# Designing a minibinder against a DUF3990 protein

Our target is a bacterial DUF3990 domain-containing protein.

Target sequence: MTLYHGSNIKVNSPKLLKTQRSLDFGKGFYTTSDFEQARKWAERTARIRESGEGVVSCYEFPDSAFESLSVLRFEKADAAWLEYVTKNRRGNETVSDYDLVVGPVANDQTFPTILLYLDGYIDAQSAIRQLLPQKLKDQYTFKTEKSLSLLRFVEGRKI

Starting binder: QPLIDYPDEDILSYIRGLERVIWEAYPGTPEEKRALFEKIRRRLIRHYRGSPDPEIREALAAL

Folding the sequences together gives this model.
Amino acid sequence: MTLYHGSNIKVNSPKLLKTQRSLDFGKGFYTTSDFEQARKWAERTARIRESGEGVVSCYEFPDSAFESLSVLRFEKADAAWLEYVTKNRRGNETVSDYDLVVGPVANDQTFPTILLYLDGYIDAQSAIRQLLPQKLKDQYTFKTEKSLSLLRFVEGRKI
Amino acid sequence: QPLIDYPDEDILSYIRGLERVIWEAYPGTPEEKRALFEKIRRRLIRHYRGSPDPEIREALAAL
Repeated sequence: MTLYHGSNIKVNSPKLLKTQRSLDFGKGFYTTSDFEQARKWAERTARIRESGEGVVSCYEFPDSAFESLSVLRFEKADAAWLEYVTKNRRGNETVSDYDLVVGPVANDQTFPTILLYLDGYIDAQSAIRQLLPQKLKDQYTFKTEKSLSLLRFVEGRKI
Repeated sequence: QPLIDYPDEDILSYIRGLERVIWEAYPGTPEEKRALFEKIRRRLIRHYRGSPDPEIREALAAL
């Protein structure tokens, strides 16, 4: 399958980098199967860092790789997904037993709901009621060097 | 309390969607929803008015 990573630079050799902050699926290398989602990430990253015009890095990831990896998968933005995302965003990330985490990516339509929940103004049921109807794209977060070794760089596309 | 530590991209989405999400998800009267909006609006302006991201500054001005 083809996966995309949006950034201000081309990423030929993705690495597991320390970050100051855990994102939705914790620390790892973030990709998506949707080119337009990666393009939006690239555009935003380039703007925020005031560097470059944005690049979408394209990779091949063999479907058979899922058989050799420990995979955590969320089918939708339900209670389990919300608990995982909020735990990671609050910096309570646990040591992951998974090589790869796959599930819905939070976007401009869902971030306000998630942040209002994180700030304590709405409860989980209210947040999930707003999140479940959303048609979200998939996010593929590589958590280990083993999983990254199966990701083959193809090209960078300037946006 | 922890509003300050969100990434800039999440803050932009929060600013742009704030009124909508309060009206859709917050369990309160119209008056209570307005009060919550003003509370969060003032906190966002106070904290992010000096943001280096021009998109955040523009979104705050429209808030």

Everything we say here about structures and binding comes from computed predictions, with nothing measured.

## The binder's opening loop and helical face

We begin with P7Y, in the binder's opening loop, where Pro7 rests against the target's Arg21. Predicted binding is about the same. The tyrosine keeps that contact, reaches the target's Leu23 and Arg89, and hydrogen bonds to the backbone of its Ser22. Meanwhile, binder Glu24 loses a backbone hydrogen bond to target Gln130, which may offset the additions. We keep the starting design.

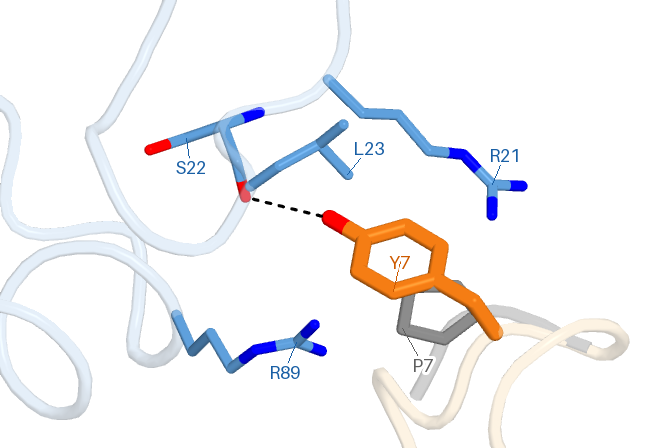
P7Y near target Arg21, Ser22, Leu23 and Arg89, with the old side chain gray, the new one orange and the target's residues blue. Each close-up shows one of several predicted models, with close polar atoms joined by dashes; only those that persist from model to model count as bonds in the text.

Next comes L3E/L36Y. Leu3, in the same loop, only grazes target Asp119, while Leu36, in the second helix, lies against target Tyr121. The result is a large predicted loss, and the model cannot place the binder reliably. Glutamate might repel Asp119, or tyrosine might crowd Tyr121, but we cannot separate these effects.

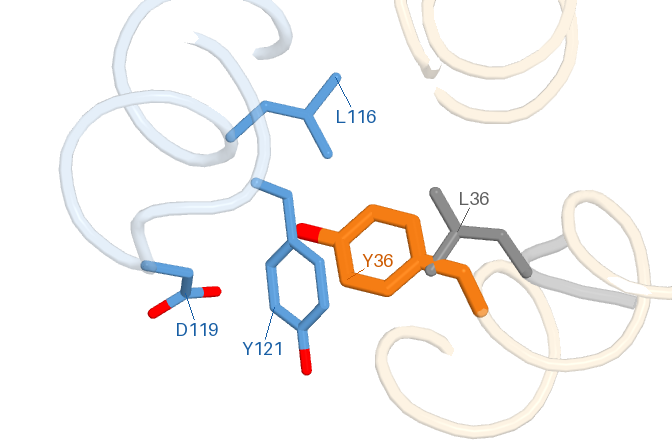
L36Y beside target Leu116, Asp119 and Tyr121.

Now consider L3H/V21I. Leu3 changes again, along with Val21, which sits in the first helix against the target's Pro112, Thr113 and Leu116. By the model, binding is about as likely as before. His3 finds no consistent partner, while Ile21 keeps valine's contacts and adds target Gln130. The site seems to accept a slightly larger branched side chain, but neither replacement is carried forward.

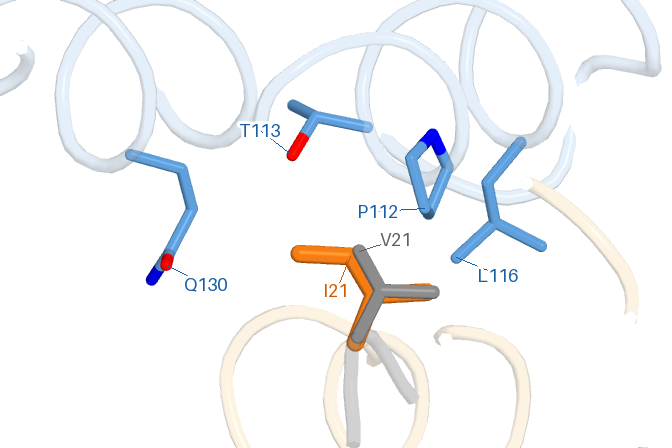
V21I among target Pro112, Thr113, Leu116 and Gln130.

What about P2K/A25H? Pro2, near the start of the binder, brushes target Asp119, and Ala25, at the end of the first helix, touches target Ile122 and Gln130. This pair is expected to hurt. No dependable binding arrangement emerges. Histidine may fit poorly where alanine sat, although the lysine could also be responsible.

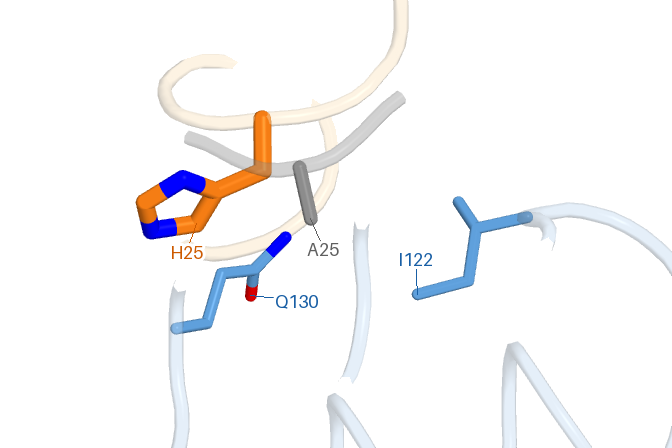
A25H next to target Ile122 and Gln130.

In V21R/I22Q we change neighbors on the first helix. Both touch target Leu116, and Val21 also meets the target's Pro112 and Thr113. The design is less likely to bind, by the model, and its position becomes uncertain. Charged and polar groups probably suit this largely nonpolar patch poorly, since they must shed water to lie against it.

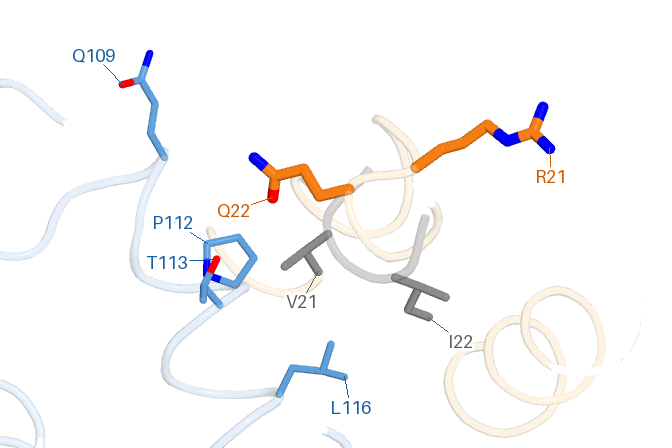
V21R/I22Q laid onto the earlier design's pose, with target Gln109, Pro112, Thr113 and Leu116.

## Around the third helix and the target's arginines

Still working from the starting sequence, we try P52R/L60A. Pro52 lies in the loop before the binder's third helix and Leu60 within that helix, and neither makes regular contact with the target. Here we get a large predicted gain, and this becomes the best design so far.

Arg52 now lies against target Ile48, while Ala60 has no consistent partner. The binder also shifts. Its Tyr6 leaves target Leu115 and Leu118 to touch and hydrogen bond with target Arg89, its Tyr14 gains target Phe111, and its Glu9 leaves target Arg44. Arginine's long hydrocarbon stem can suit an isoleucine, and removing proline may let the loop settle differently. Still, either replacement could drive the shift, and we carry both forward.

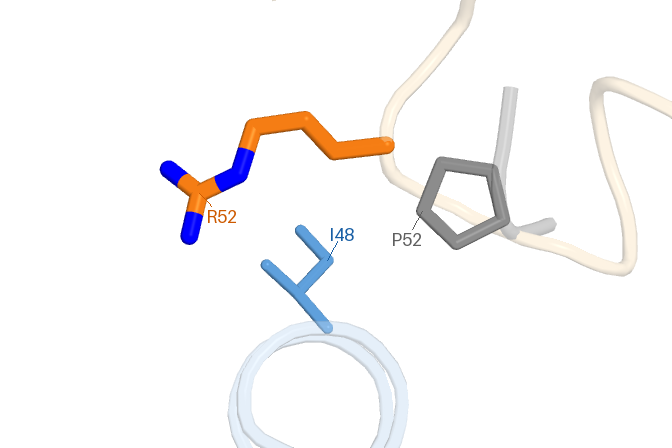
P52R beside target Ile48, with the old binder laid onto the new pose.

From there we make V21P/E55A. Val21 now touches target Thr113, Leu116 and Gln130, and Glu55, in the third helix, forms a salt bridge with target Arg47. These replacements are expected to hurt badly, and the model finds no reliable pose. Proline lacks the backbone hydrogen that a helix uses for bonding, and alanine cannot form the salt bridge, so both are plausible causes.

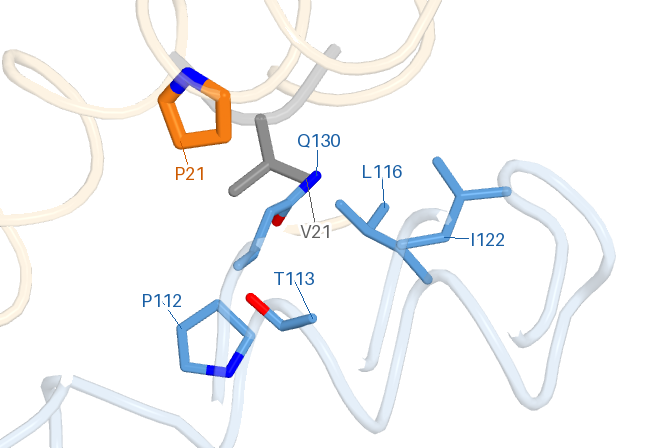
V21P with target Pro112, Thr113, Leu116, Ile122 and Gln130.

Take Y6F/L36G. Tyr6 hydrogen bonds to target Arg89 and rests against both it and target Phe111, while Leu36 still meets target Tyr121. Binding is far less likely, by the model, with no trustworthy placement to inspect. Phenylalanine lacks the bonding hydroxyl, while glycine removes a nonpolar contact and tends to loosen helices. This design alone cannot tell us which matters.

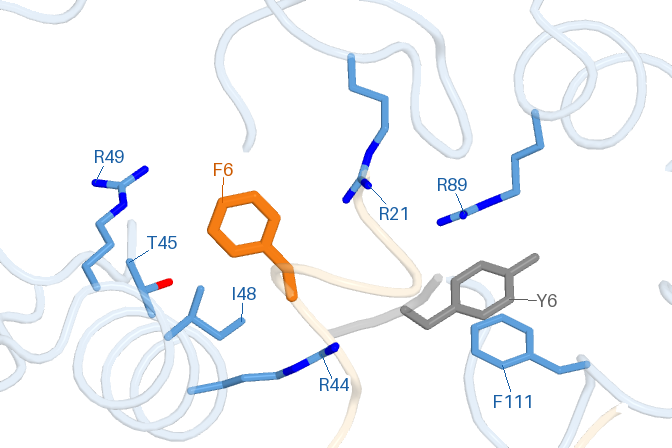
Y6F laid onto the earlier design's pose, among target residues including Arg21, Arg44, Arg89 and Phe111.

Staying with Tyr6, we try Y6E/P7T. Its neighbor Pro7 now touches target Arg44 and hydrogen bonds to it through the backbone. The prediction is essentially unchanged. Glu6 still lies against target Arg89, and Thr7 keeps the backbone bond, which needs no particular side chain. So tyrosine's hydrogen bond looks dispensable, casting more suspicion on the glycine in the previous design. We retain Tyr6 and Pro7.

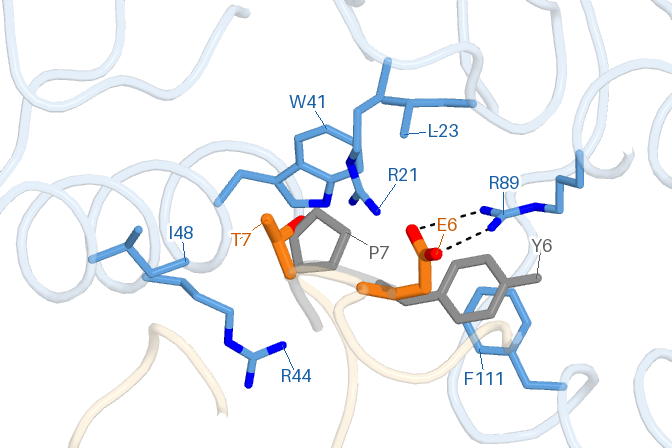
Y6E/P7T with target residues including Arg44, Arg89 and Phe111.

## The first helix and the patch around target Leu116

V21S changes only the valine that meets target Thr113, Leu116 and Gln130. This is a predicted loss. Ser21 hydrogen bonds to Gln130 through both backbone and side chain, and binder Ala25 gains target Ile122, but valine's packing is gone. The likely lesson is that new hydrogen bonds, which compete with water, do not repay the lost nonpolar contact here.

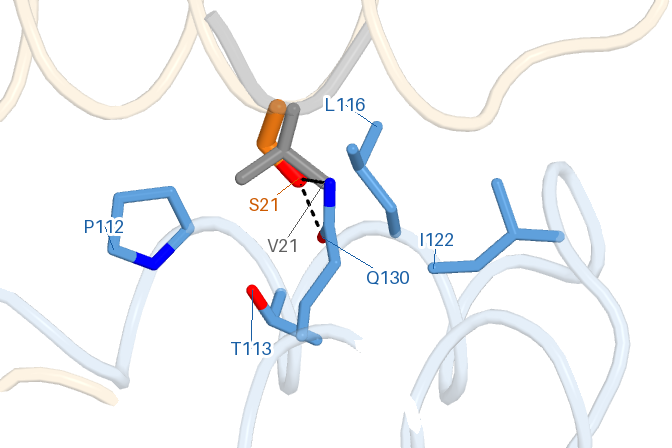
V21S near target residues including Thr113, Leu116, Ile122 and Gln130.

With V21Y/E55L, we replace that same valine and the glutamate paired with target Arg47. The predicted loss is large, and the binder has no well-defined position. Tyrosine may be too bulky for a site that accepts valine and isoleucine. Leucine also removes the salt bridge, so we cannot blame size alone.

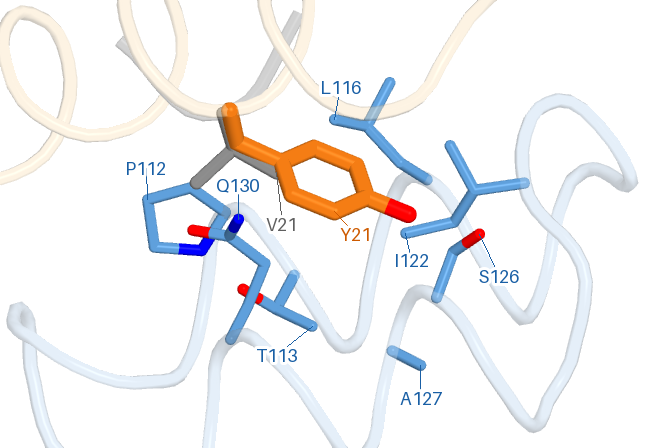
V21Y laid onto the earlier design's pose, with target residues including Thr113, Leu116, Ile122 and Gln130.

## The opening loop and the rim around target Tyr121

I4V trims a single carbon from a loop isoleucine that leans on target Arg89. It is expected to hurt. Val4 touches target Leu23 instead, and the binder moves. Its Pro7 gains target Phe111 and its Asp8 pairs with target Arg44, but its Tyr6 loses all contact with Arg89 and Phe111. The longer isoleucine may help keep this loop seated.

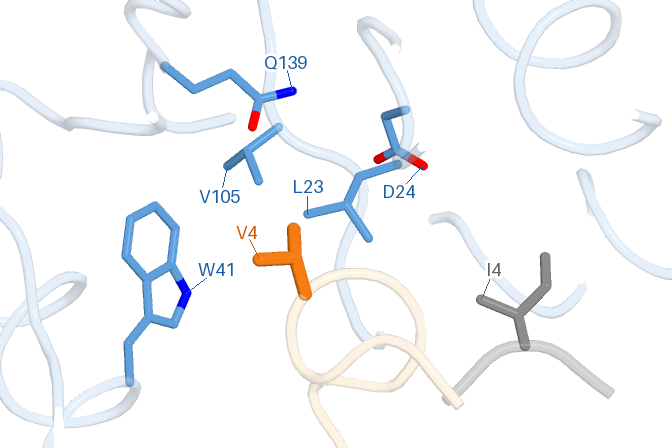
I4V with the old binder laid onto the new pose, near target residues including Leu23, Asp24 and Trp41.

Next is I22V/Y26F. Ile22 touches target Leu116, and Tyr26, just beyond the first helix, touches target Tyr121. By the model, this design is less likely to bind. Val22 keeps Leu116, but Phe26 meets target Ile122 instead. The binder shifts, bringing its Ile4 onto target Leu118 and moving its Tyr6 from target Arg89 and Phe111 to Leu115 and Leu118. Even conservative replacements can apparently rearrange distant contacts, though neither is tested alone.

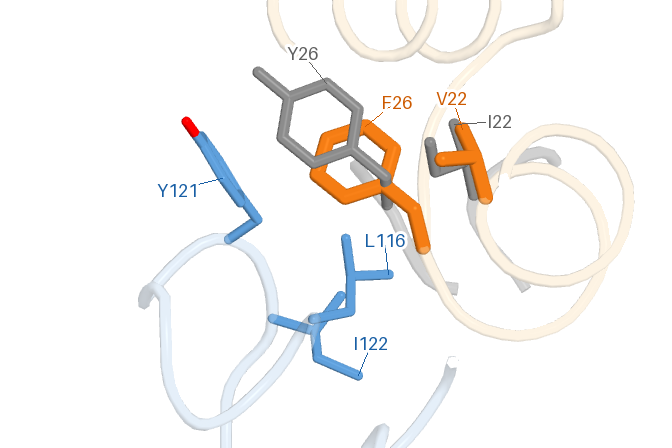
I22V/Y26F beside target Leu116, Tyr121 and Ile122.

Consider E9R/K39P. Glu9, in the opening loop, rests on target Phe111, and Lys39, in the second helix, hydrogen bonds to target Tyr121. We see a large predicted loss, without a dependable pose. Proline may disrupt the helix, and reversing the loop's charge may be unfavorable on this arginine-rich surface.

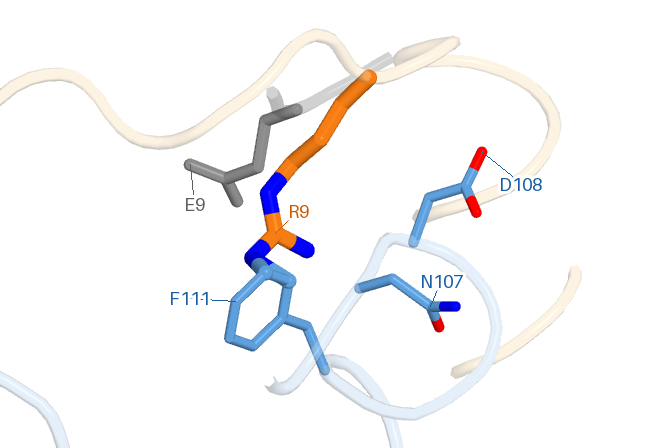
E9R near target Asn107, Asp108 and Phe111.

In A25W/R43H, we replace an alanine touching target Gln130 and a second-helix arginine that forms a salt bridge with target Asp119. The pair is expected to hurt considerably. Trp25 keeps Gln130, but His43 has no lasting partner. The binder shifts, and its Tyr6 loses target Arg89 and Phe111, which its Asp10 takes up, while its Glu9 meets target Arg44. The missing bridge to Asp119, tryptophan's bulk, or both could explain the result.

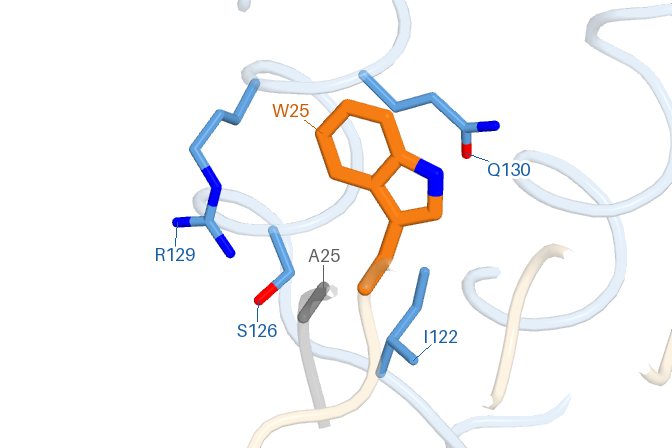
A25W with target Ile122, Ser126, Arg129 and Gln130.

Now D8I, where the loop's Asp8 hydrogen bonds to target Gln37. This replacement is expected to help, and it gives us a new best design so far. Ile8 settles against target Phe111, binder Glu9 reaches target Lys40, and the backbones of binder Glu9 and Asp10 hydrogen bond to target Asp108. Binder Tyr6 and Ser13 give up their hydrogen bonds to target Arg89 and Asp108, respectively. A nonpolar side chain against the aromatic ring plausibly anchors the loop and positions its backbone for bonding.

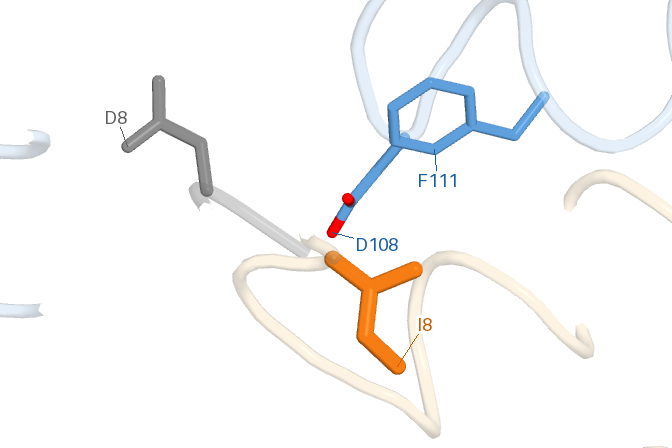
D8I near target Asp108 and Phe111, with the old binder laid onto the new pose.

Keeping Ile8, we try L3W at a leucine that now touches target Leu115. There is no clear predicted gain or loss. Trp3 keeps Leu115, adds target Leu118 and hydrogen bonds to target Asp119, while binder Ile4 loses target Arg89. These changes may cancel, and Leu3 stays.

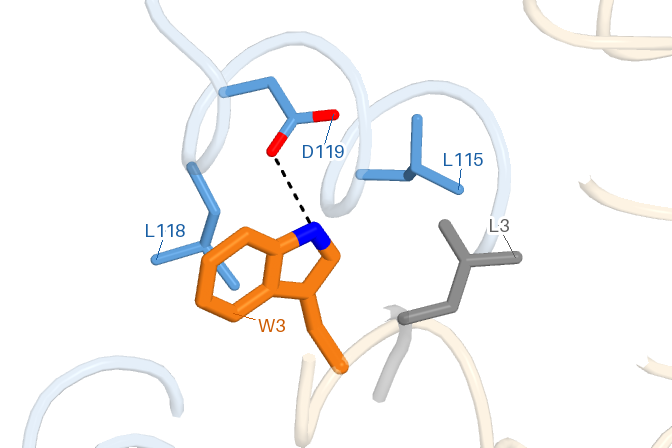
L3W near target Leu115, Leu118 and Asp119, with the old binder laid onto the new pose.

## The interface as a whole

The best design overall carries D8I/P52R/L60A, a large predicted gain over the start, and the model is confident of its interface.

Final binder: QPLIDYPIEDILSYIRGLERVIWEAYPGTPEEKRALFEKIRRRLIRHYRGSRDPEIREAAAAL

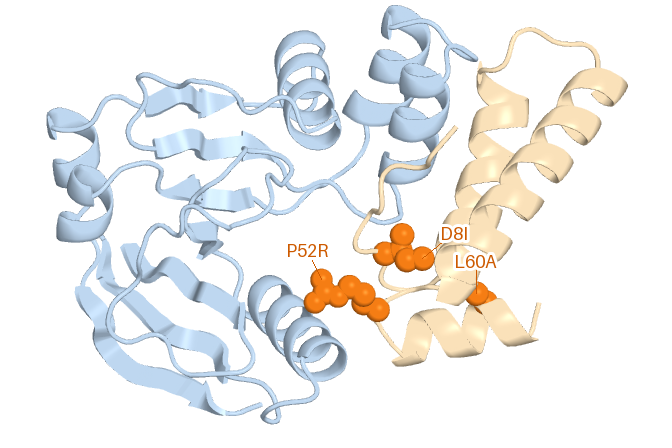
The final complex, with the target pale blue, the binder pale orange and the side chains changed by D8I/P52R/L60A as orange spheres.

So what does this target want? The predictions favor nonpolar cover along its helix from Phe111 to Leu118. Binder Tyr6, Pro7, Ile8 and Tyr14 gather around Phe111, with Ile8 the only individually demonstrated predicted gain. Binder Leu18, Val21 and Ile22 cover target Leu116. The model prefers a branched, nonpolar valine or isoleucine at binder position 21, and isoleucine over valine at position 4. At the rim, binder Tyr26, Leu36, Lys39 and Ile40 surround target Tyr121.

Around this core, the favored design matches charges: binder Glu9 with target Lys40, binder Arg43 with target Asp119, and binder Asp53 and Glu55 with target Arg47. It also places binder Arg52 against target Ile48, although that replacement shares its predicted benefit with Ala60.

Mostly on the evidence of paired replacements, the predictions argue against proline or glycine within the helices, large rings at binder positions 21 and 25, and removing the salt bridges at 43 and 55. They also disfavor trading the nonpolar packing at position 21 for hydrogen bonds. Extra contacts alone do not ensure a predicted gain, so judge each replacement by how the whole binder sits afterward.